Client: A tryptophan on a target helix stands out at this site, beside a strand whose backbone is open for pairing. The protein is a nucleotide-binding universal stress UspA family protein from Actinomycetes, and I have a 76-residue minibinder for it.

Target: MHTDSPGMSAAKRLALTTEGPAMDSGSEYRIVVGVDGSPSSQAAFHWAVQHAELTEGVVQAVLAWQYPAFSRWEGGILVPEDFEGPARKILADTVEATVGRLDGKPVVHQDVVHSSSVPALLRAARNADLLVLGSHRGRGFFRRWCGSVSRRCARRSQCSVVIIRA

Starting binder: MSKRELMERILELAGQGMDYRKAVAKVLKEELGIDDPEEIAEFSKKNGIAPPPPIYVYPANITDEQFEALEKKYEQ

Structure prediction before any mutation:
């Protein structure tokens, strides 16, 4: 029977084992997470942060963006609209929403990439221990997997992939 | 065993096709001797291991055969 739950929880909250660095690579445990502003990517980011806390790792949050297909600069379509700025804001807001409630750990690197999503994520995954992606819960007559980005990444990733269905 | 090592083992089992929650329970029993369902749930919640939404794991460098087998297991 627990008499003082808050006090006991606080003491166990720091039950992270500080073992000596048994690993000789010297590399941090690295988690790449894909962010696109959707609820499922926010759930994936939240999980990645919790996982990084547990593993004492770092998070690389990747948001890939492209110009819309109809806005080619040769066609005079590309008025100097800043697509990168809004992309950075989406990523920053996602990170703040989760990490703002934490004590500044884990370290989160924000990476905004001018690329299609799958190549950007797979490139990042080559140097990561884990790739984390969201996939919204499919309904209706299409497959349960409605996240083609997540499936394509899972099929080709050089590191393990965790998909969070939210 | 460190928490990182526990999680790596859990993800390894899940990537082999074991249900994630079963993988958690198995690792906690084998490595920490925790096999009471309430104890597992409490440990998992405290350490951020057992998330609310479903989790699916694919191993690194998966083959086409492994991918299709996992897809079949996870989707239908």
């Amino acid at each position: 029977m627990h008499t003082d739950s808050p006090g006991m929880s606080a003491a166990k909250r720091l039950a992270l084992t500080t073992e000596g660095p048994a690993m000789d690579s010297g590399s941090e445990y690295r988690i790449v997470v894909g962010v696109d502003g959707s609820p499922s990517s926010q759930a994936a980011f939240h999980w990645a942060v919790q996982h990084a806390e547990l593993t004492e790792g770092v998070v690389q949050a990747v948001l890939a963006w492209q110009y819309p297909a109809f806005s080619r600069w040769e066609g005079g379509i590309l008025v100097p609209e800043d697509f990168e700025g809004p992309a950075r804001k989406i990523l920053a807001d996602t990170v703040e929403a989760t990490v703002g409630r934490l004590d500044g750990k884990p370290v989160v690197h924000q990476d905004v990439v001018h690329s299609s999503s799958v190549p950007a994520l797979l490139r990042a995954a080559r140097n990561a221990d884990l790739l984390v992606l969201g996939s919204h819960r499919g309904r209706g007559f299409f497959r349960r997997w409605c996240g083609s980005v997540s499936r394509r990444c899972a099929r080709r990733s050089q590191c393990s992939v965790v998909i969070i269905r939210a | 065993m460190s928490k990182r090592e526990l999680m790596e083992r859990i993800l390894e089992l899940a990537g082999q096709g074991m249900d994630y929650r079963k993988a958690v329970a198995k690792v906690l029993k084998e490595e920490l001797g925790i096999d009471d369902p309430e104890e597992i749930a409490e440990f998992s919640k405290k350490n951020g291991i057992a998330p609310p939404p479903p989790i699916y794991v694919y191993p690194a460098n998966i083959t086409d055969e492994q991918f299709e087998a996992l897809e079949k297991k996870y989707e239908q």

Consultant: That is Trp47. The binder's strand pairs with the target's Val161 to Arg165, its first helix lies against the target's His51, Leu54 and Thr55, and its fourth faces Arg151 and Arg155. All structures and binding verdicts here come from computation, not experiment. Each round is compared with the current lead, initially your starting design.

Client: Round one is Glu68→Asp + Glu75→Asn, in the binder's fourth helix. Glu68 forms a salt bridge with the target's Arg155, while Glu75 grazes Arg144.

Consultant: The pair is computed to be neutral, so the lead stays. The shorter Asp68 hardly reaches Arg155, and Asn75 rests against the target's Trp145. A loss and a gain may cancel, but their effects cannot be separated.

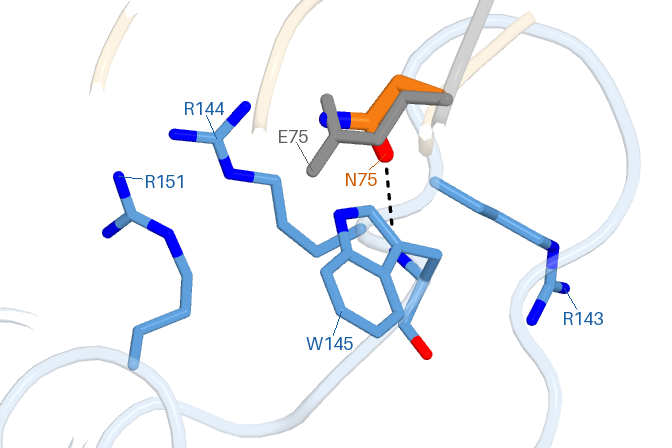
Glu75→Asn near the target's Arg144 and Trp145, with the old side chain gray, the new one orange and target residues blue. The close-ups each come from a single predicted structure, whose polar contacts are dashed; the text goes by what most predictions agree on, which may be fewer bonds.

Client: What about Ile62→Glu? This binder loop residue leans on the target's Arg155.

Consultant: That is computed to be strongly unfavorable. No reliable bound arrangement emerges. Although an acid beside arginine sounds attractive, isoleucine probably covers the arginine's hydrocarbon stem, where a charge would be costly to bury.

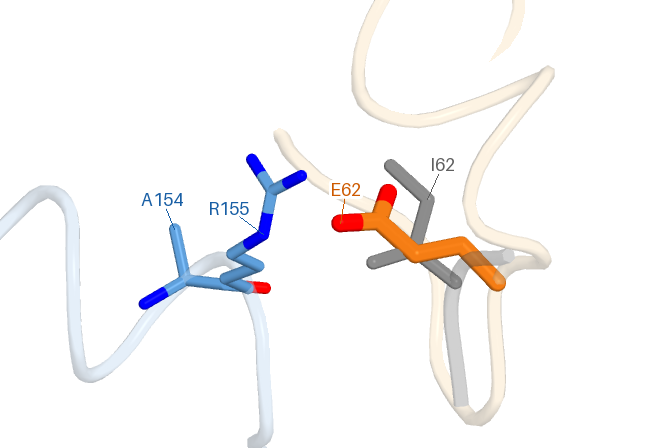
Ile62→Glu, overlaid on the earlier design's pose, beside the target's Ala154 and Arg155.

Client: And Arg4→Lys, in the binder's first helix? Arg4 touches the target's Tyr29 and Thr55 and hydrogen-bonds to the Thr55 backbone.

Consultant: It is computed to be unfavorable. Lysine keeps only the packing against Thr55, and the binder's Asn61 loses its hydrogen bond to the target's Gln158 backbone. Arginine's broad, flat tip may suit this spot, though the distant change could also matter.

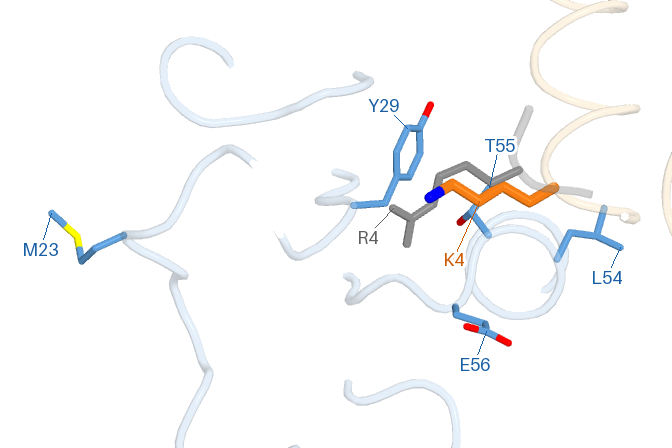
Arg4→Lys near the target's Tyr29 and Thr55.

Client: Next is Glu30→Asp + Glu71→Trp. Glu30, in the binder's second helix, has no consistent target contact. Glu71, in the fourth, hydrogen-bonds to the target's Trp145 and forms a salt bridge with Arg151.

Consultant: Together they are computed to be favorable, and both enter the current lead. Asp30 remains uninvolved, Trp71 lies against Arg151, and the binder's Glu68 gains a salt bridge to that arginine. Aromatic rings pair well with arginine, a plausible explanation, but neither substitution is tested alone.

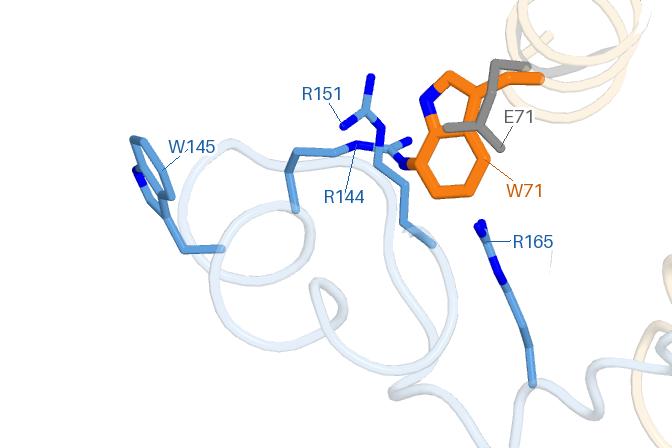
Glu71→Trp beside the target's Trp145 and Arg151.

Client: How does Glu5→Asp + Tyr56→Phe fare? Glu5, in the binder's first helix, has no lasting target partner. Tyr56, on its strand, pairs backbones with the target's Ile163 and rests on Arg165.

Consultant: The computed effect is negligible, and neither is kept. Asp5 finds no partner either, while Phe56 preserves both interactions, suggesting that the hydroxyl is dispensable.

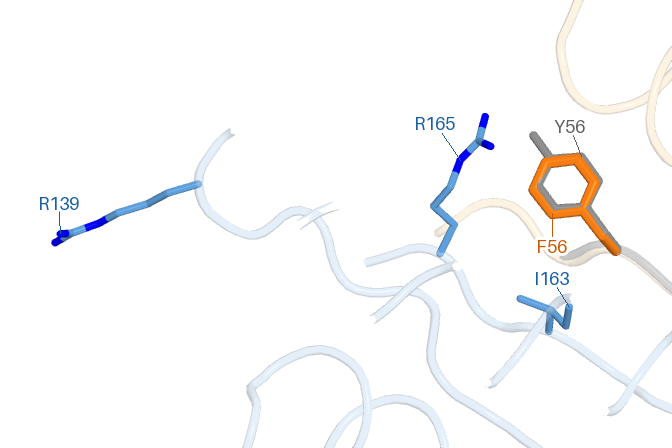
Tyr56→Phe beside the target's Ile163 and Arg165.

Client: Suppose we make Trp71→Tyr, changing the binder ring that sits on the target's Arg151.

Consultant: This is computed to be neutral too, so tryptophan stays. Tyrosine also covers Arg151, although the binder's Glu68 loses its bridge to that residue. Either ring seems adequate, and that bridge appears not to be decisive.

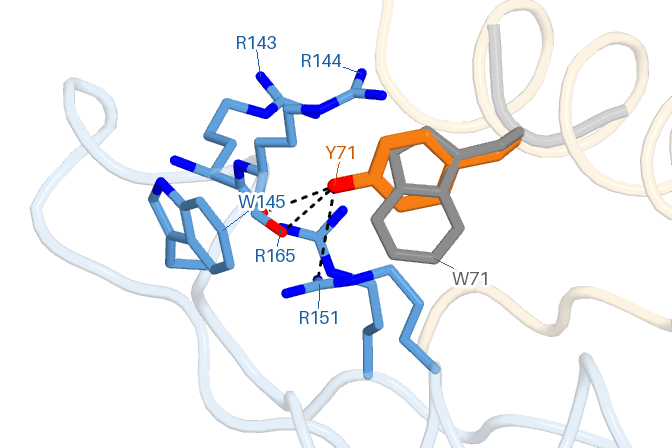
Trp71→Tyr next to the target's Arg151 and Trp145.

Client: On the binder's strand, Ile55 contacts the target's Trp47 and Ile164. What does Ile55→Val do?

Consultant: It is computed to be favorable and joins the current lead. Valine keeps Ile164 but no longer reaches Trp47, so added contact is not the explanation. Perhaps a smaller branched side chain, still well suited to a strand, lets the paired backbones settle more comfortably.

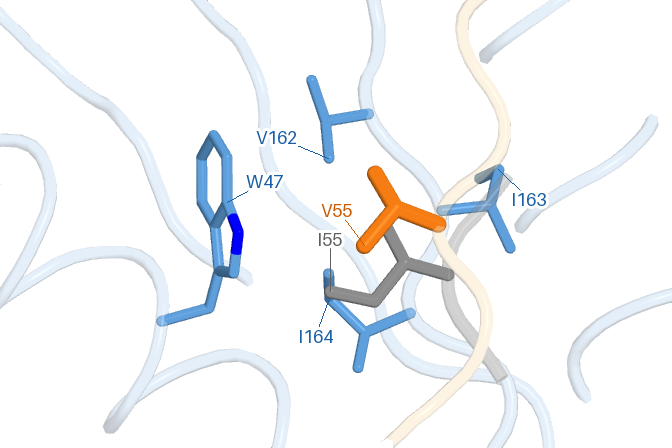
Ile55→Val among the target's Trp47, Val162 and Ile164.

Client: Then Glu68→Thr? In the current lead, the binder's Glu68 forms salt bridges with the target's Arg151 and Arg155.

Consultant: The substitution is computed to be unfavorable. Thr68 has no persistent contact with the target. Short and uncharged, it presumably cannot engage this positive patch.

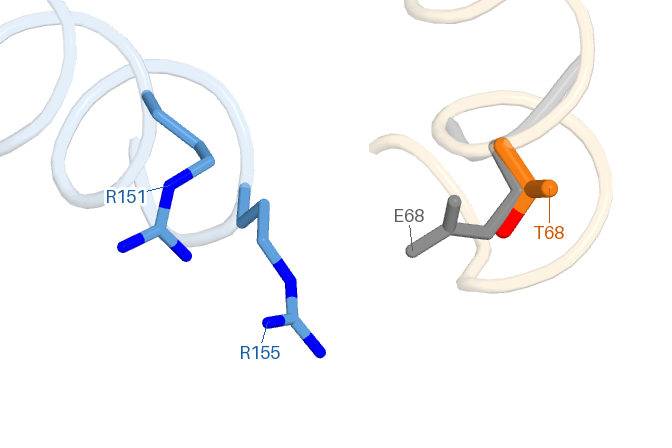
Glu68→Thr facing the target's Arg151 and Arg155.

Client: Its neighbor in the binder, Phe67, nestles against the target's Arg151, Ala154 and Arg155. What about Phe67→Arg?

Consultant: That one is computed to be severely unfavorable. The complex no longer has a trustworthy predicted pose. The ring probably fills a nonpolar hollow between the arginine stems, and its replacement would bring positive charge into an already positive area.

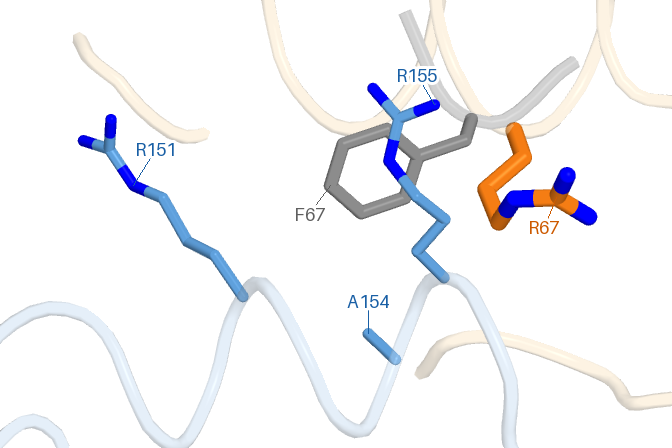
Phe67→Arg at the target's Arg151, Ala154 and Arg155.

Client: Tyr20→Phe is in the binder's second helix, where the tyrosine only brushes the target's Trp47.

Consultant: Removing that hydroxyl is computed to be highly unfavorable. Phe20 brushes Trp47 just as lightly, so the contacts do not explain it. The hydroxyl might support the binder's own fold, but that is conjecture.

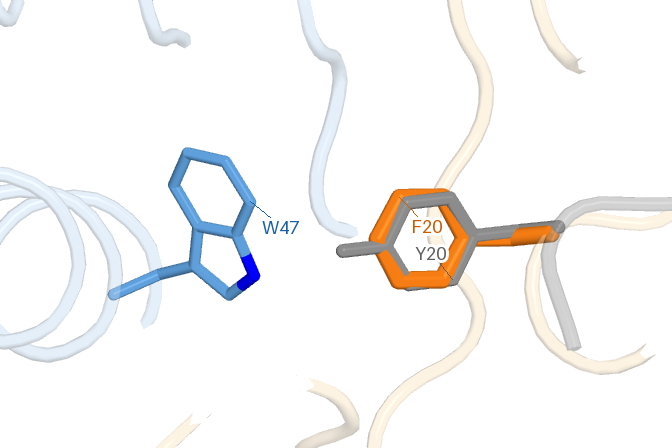
Tyr20→Phe near the target's Trp47, with the old binder overlaid on the new pose.

Client: Back on the binder's strand, how about Tyr56→Gln? Tyr56 has its backbone paired with the target's Ile163 and its ring on Arg165.

Consultant: Glutamine is computed to be unfavorable here. Both contacts survive, but the binder's Asn61 stops packing against the target's Gln158. Since phenylalanine is tolerated in the earlier pair, an aromatic face probably serves Arg165 better than a flexible amide.

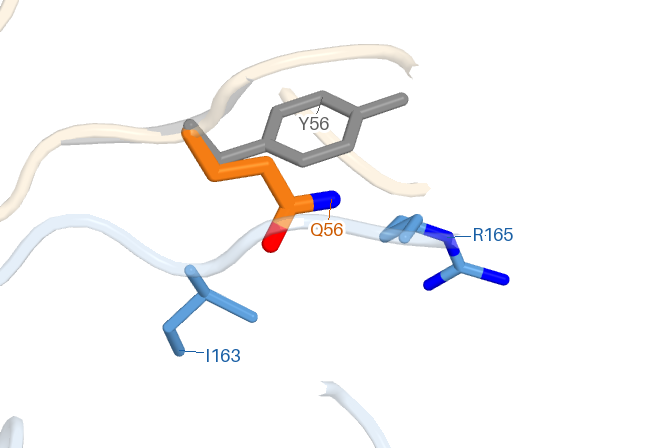
Tyr56→Gln alongside the target's Ile163 and Arg165.

Client: What happens with Asn61→Tyr? This binder loop residue makes a backbone hydrogen bond with the target's Ser157 and touches Gln158.

Consultant: It is computed to be unfavorable by a wide margin. Tyr61 still touches Gln158 and the binder's Val57 gains contact with the target's Val162, but the Ser157 bond disappears. Asparagine readily adopts turn shapes that are awkward for tyrosine, which may be what positions this backbone.

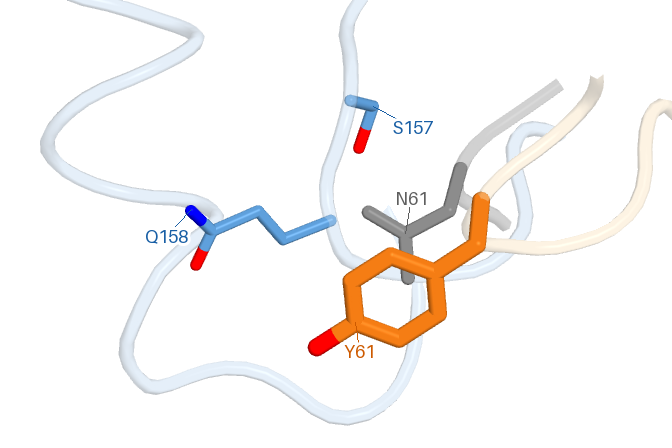
Asn61→Tyr by the target's Ser157 and Gln158.

Client: Near the binder's C-terminus, Glu75 now just skims the target's Arg143. What of Glu75→Tyr?

Consultant: The change is computed to be unfavorable. Tyr75 reaches the target's Arg165, yet the new contact brings no net benefit. The ring may crowd that area. Lost charge is a less certain explanation, because asparagine here is tolerated in the first round's pair.

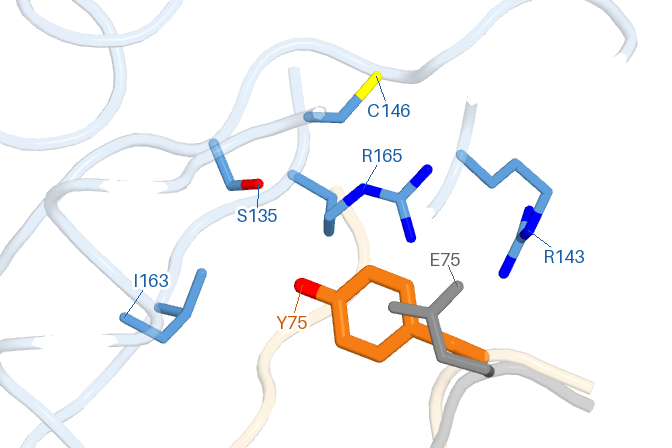
Glu75→Tyr near the target's Arg143 and Arg165.

Client: Consider Glu68→Gln, again at the binder acid that bridges the target's Arg151 and Arg155.

Consultant: Like threonine, it is computed to be unfavorable. Gln68 holds no stable target contact despite matching glutamate's length. That points to negative charge as the useful property, consistent with aspartate being tolerated alongside Asn75.

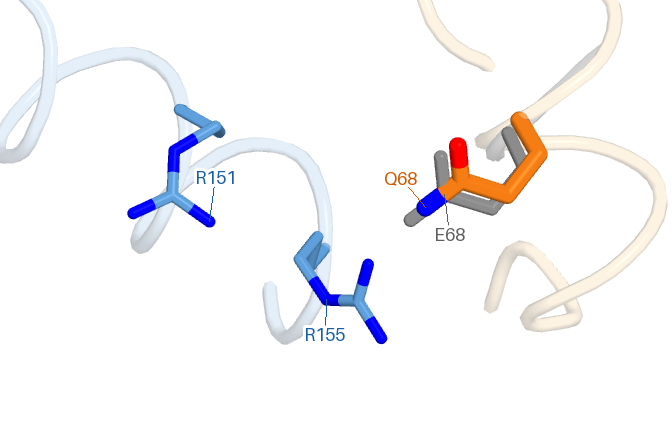
Glu68→Gln opposite the target's Arg151 and Arg155.

Client: In the binder's first helix, Met7 lies against the target's His51 and Leu54. How does Met7→Ile come out?

Consultant: It is computed to be very unfavorable. Ile7 touches the same residues, but the binder's Pro51 loses the target's Trp47. Branching close to the backbone may shift the helix and nearby loop, whereas flexible methionine can mold to the surface.

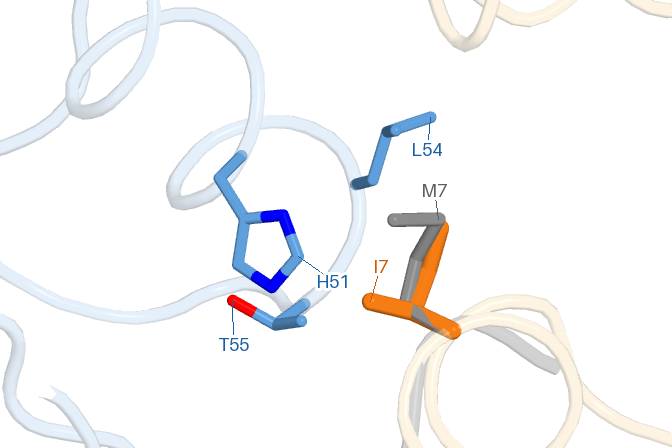
Met7→Ile against the target's His51 and Leu54.

Client: And Pro53→His, in the loop leading into the binder's strand? Pro53 sits against the target's Ile164 and Ala166.

Consultant: Histidine is computed to be favorable and becomes part of the current lead. It retains both contacts, and the backbone of the binder's Ile49 gains a hydrogen bond to the target's Trp47. Releasing proline's constraint may let the loop approach the tryptophan more closely.

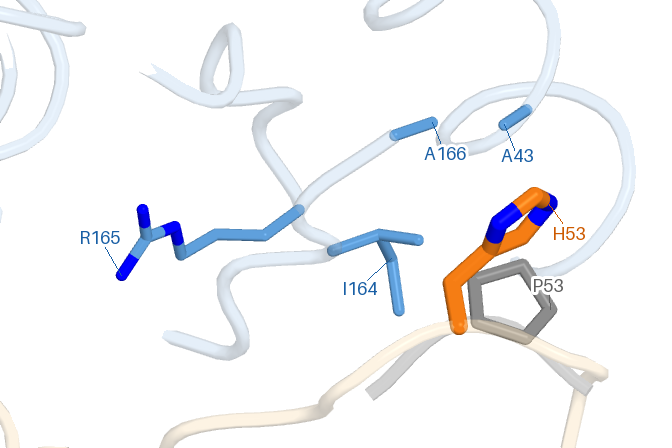
Pro53→His beside the target's Ile164 and Ala166.

Client: What does Arg4→Lys do in this lead? The binder's Arg4 still touches the target's Tyr29 and Thr55 and bonds to the Thr55 backbone.

Consultant: This time it is computed to be neutral, and arginine stays. Lysine again keeps only the Thr55 packing, while the binder's Trp71 picks up the target's Cys146. The same local losses accompany a different outcome, so arginine's advantage seems to depend on the rest of the design.

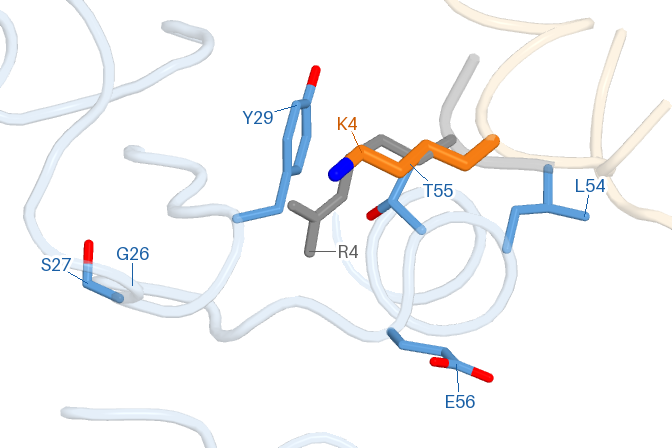
Arg4→Lys in the updated lead, near the target's Tyr29 and Thr55.

Client: Which design is best overall?

Consultant: The one carrying Glu30→Asp + Pro53→His + Ile55→Val + Glu71→Trp. It is computed to be far more favorable than the start, with a confidently predicted interface.

Final binder: MSKRELMERILELAGQGMDYRKAVAKVLKDELGIDDPEEIAEFSKKNGIAPPHPVYVYPANITDEQFEALWKKYEQ

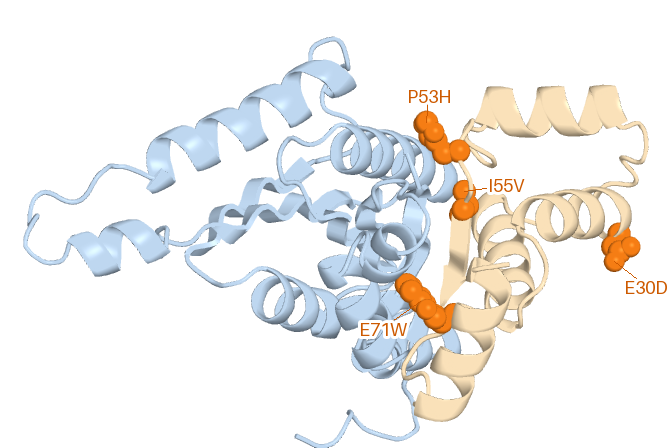
The final complex, with the target pale blue, the binder pale orange and the side chains that differ from the start as orange spheres.

Client: So what does this target want from a binder?

Consultant: The predictions favor a strand paired with the target's Val161 to Arg165, with a compact valine at binder position 55 against Ile164 and an aromatic at 56 against Arg165. Before the strand, they prefer histidine to proline at 53, with the loop hydrogen-bonding to the target's Trp47. After it, they favor Asn61, whose backbone meets the target's Ser157.

Around the target's Arg151 and Arg155, the preferred binder combines nonpolar Ile62 and Phe67, an acid at 68, and tryptophan or tyrosine at 71. In the first helix, flexible Met7 suits the target's His51 and Leu54, and arginine at 4 does at least as well as lysine. The binder's Tyr20 is worth keeping despite its slight contact.

The largest predicted penalties come from putting charge at binder position 62 or 67, tyrosine at 61, isoleucine at 7 or phenylalanine at 20. The predictions also discourage neutralizing 68, glutamine at 56 and tyrosine at 75.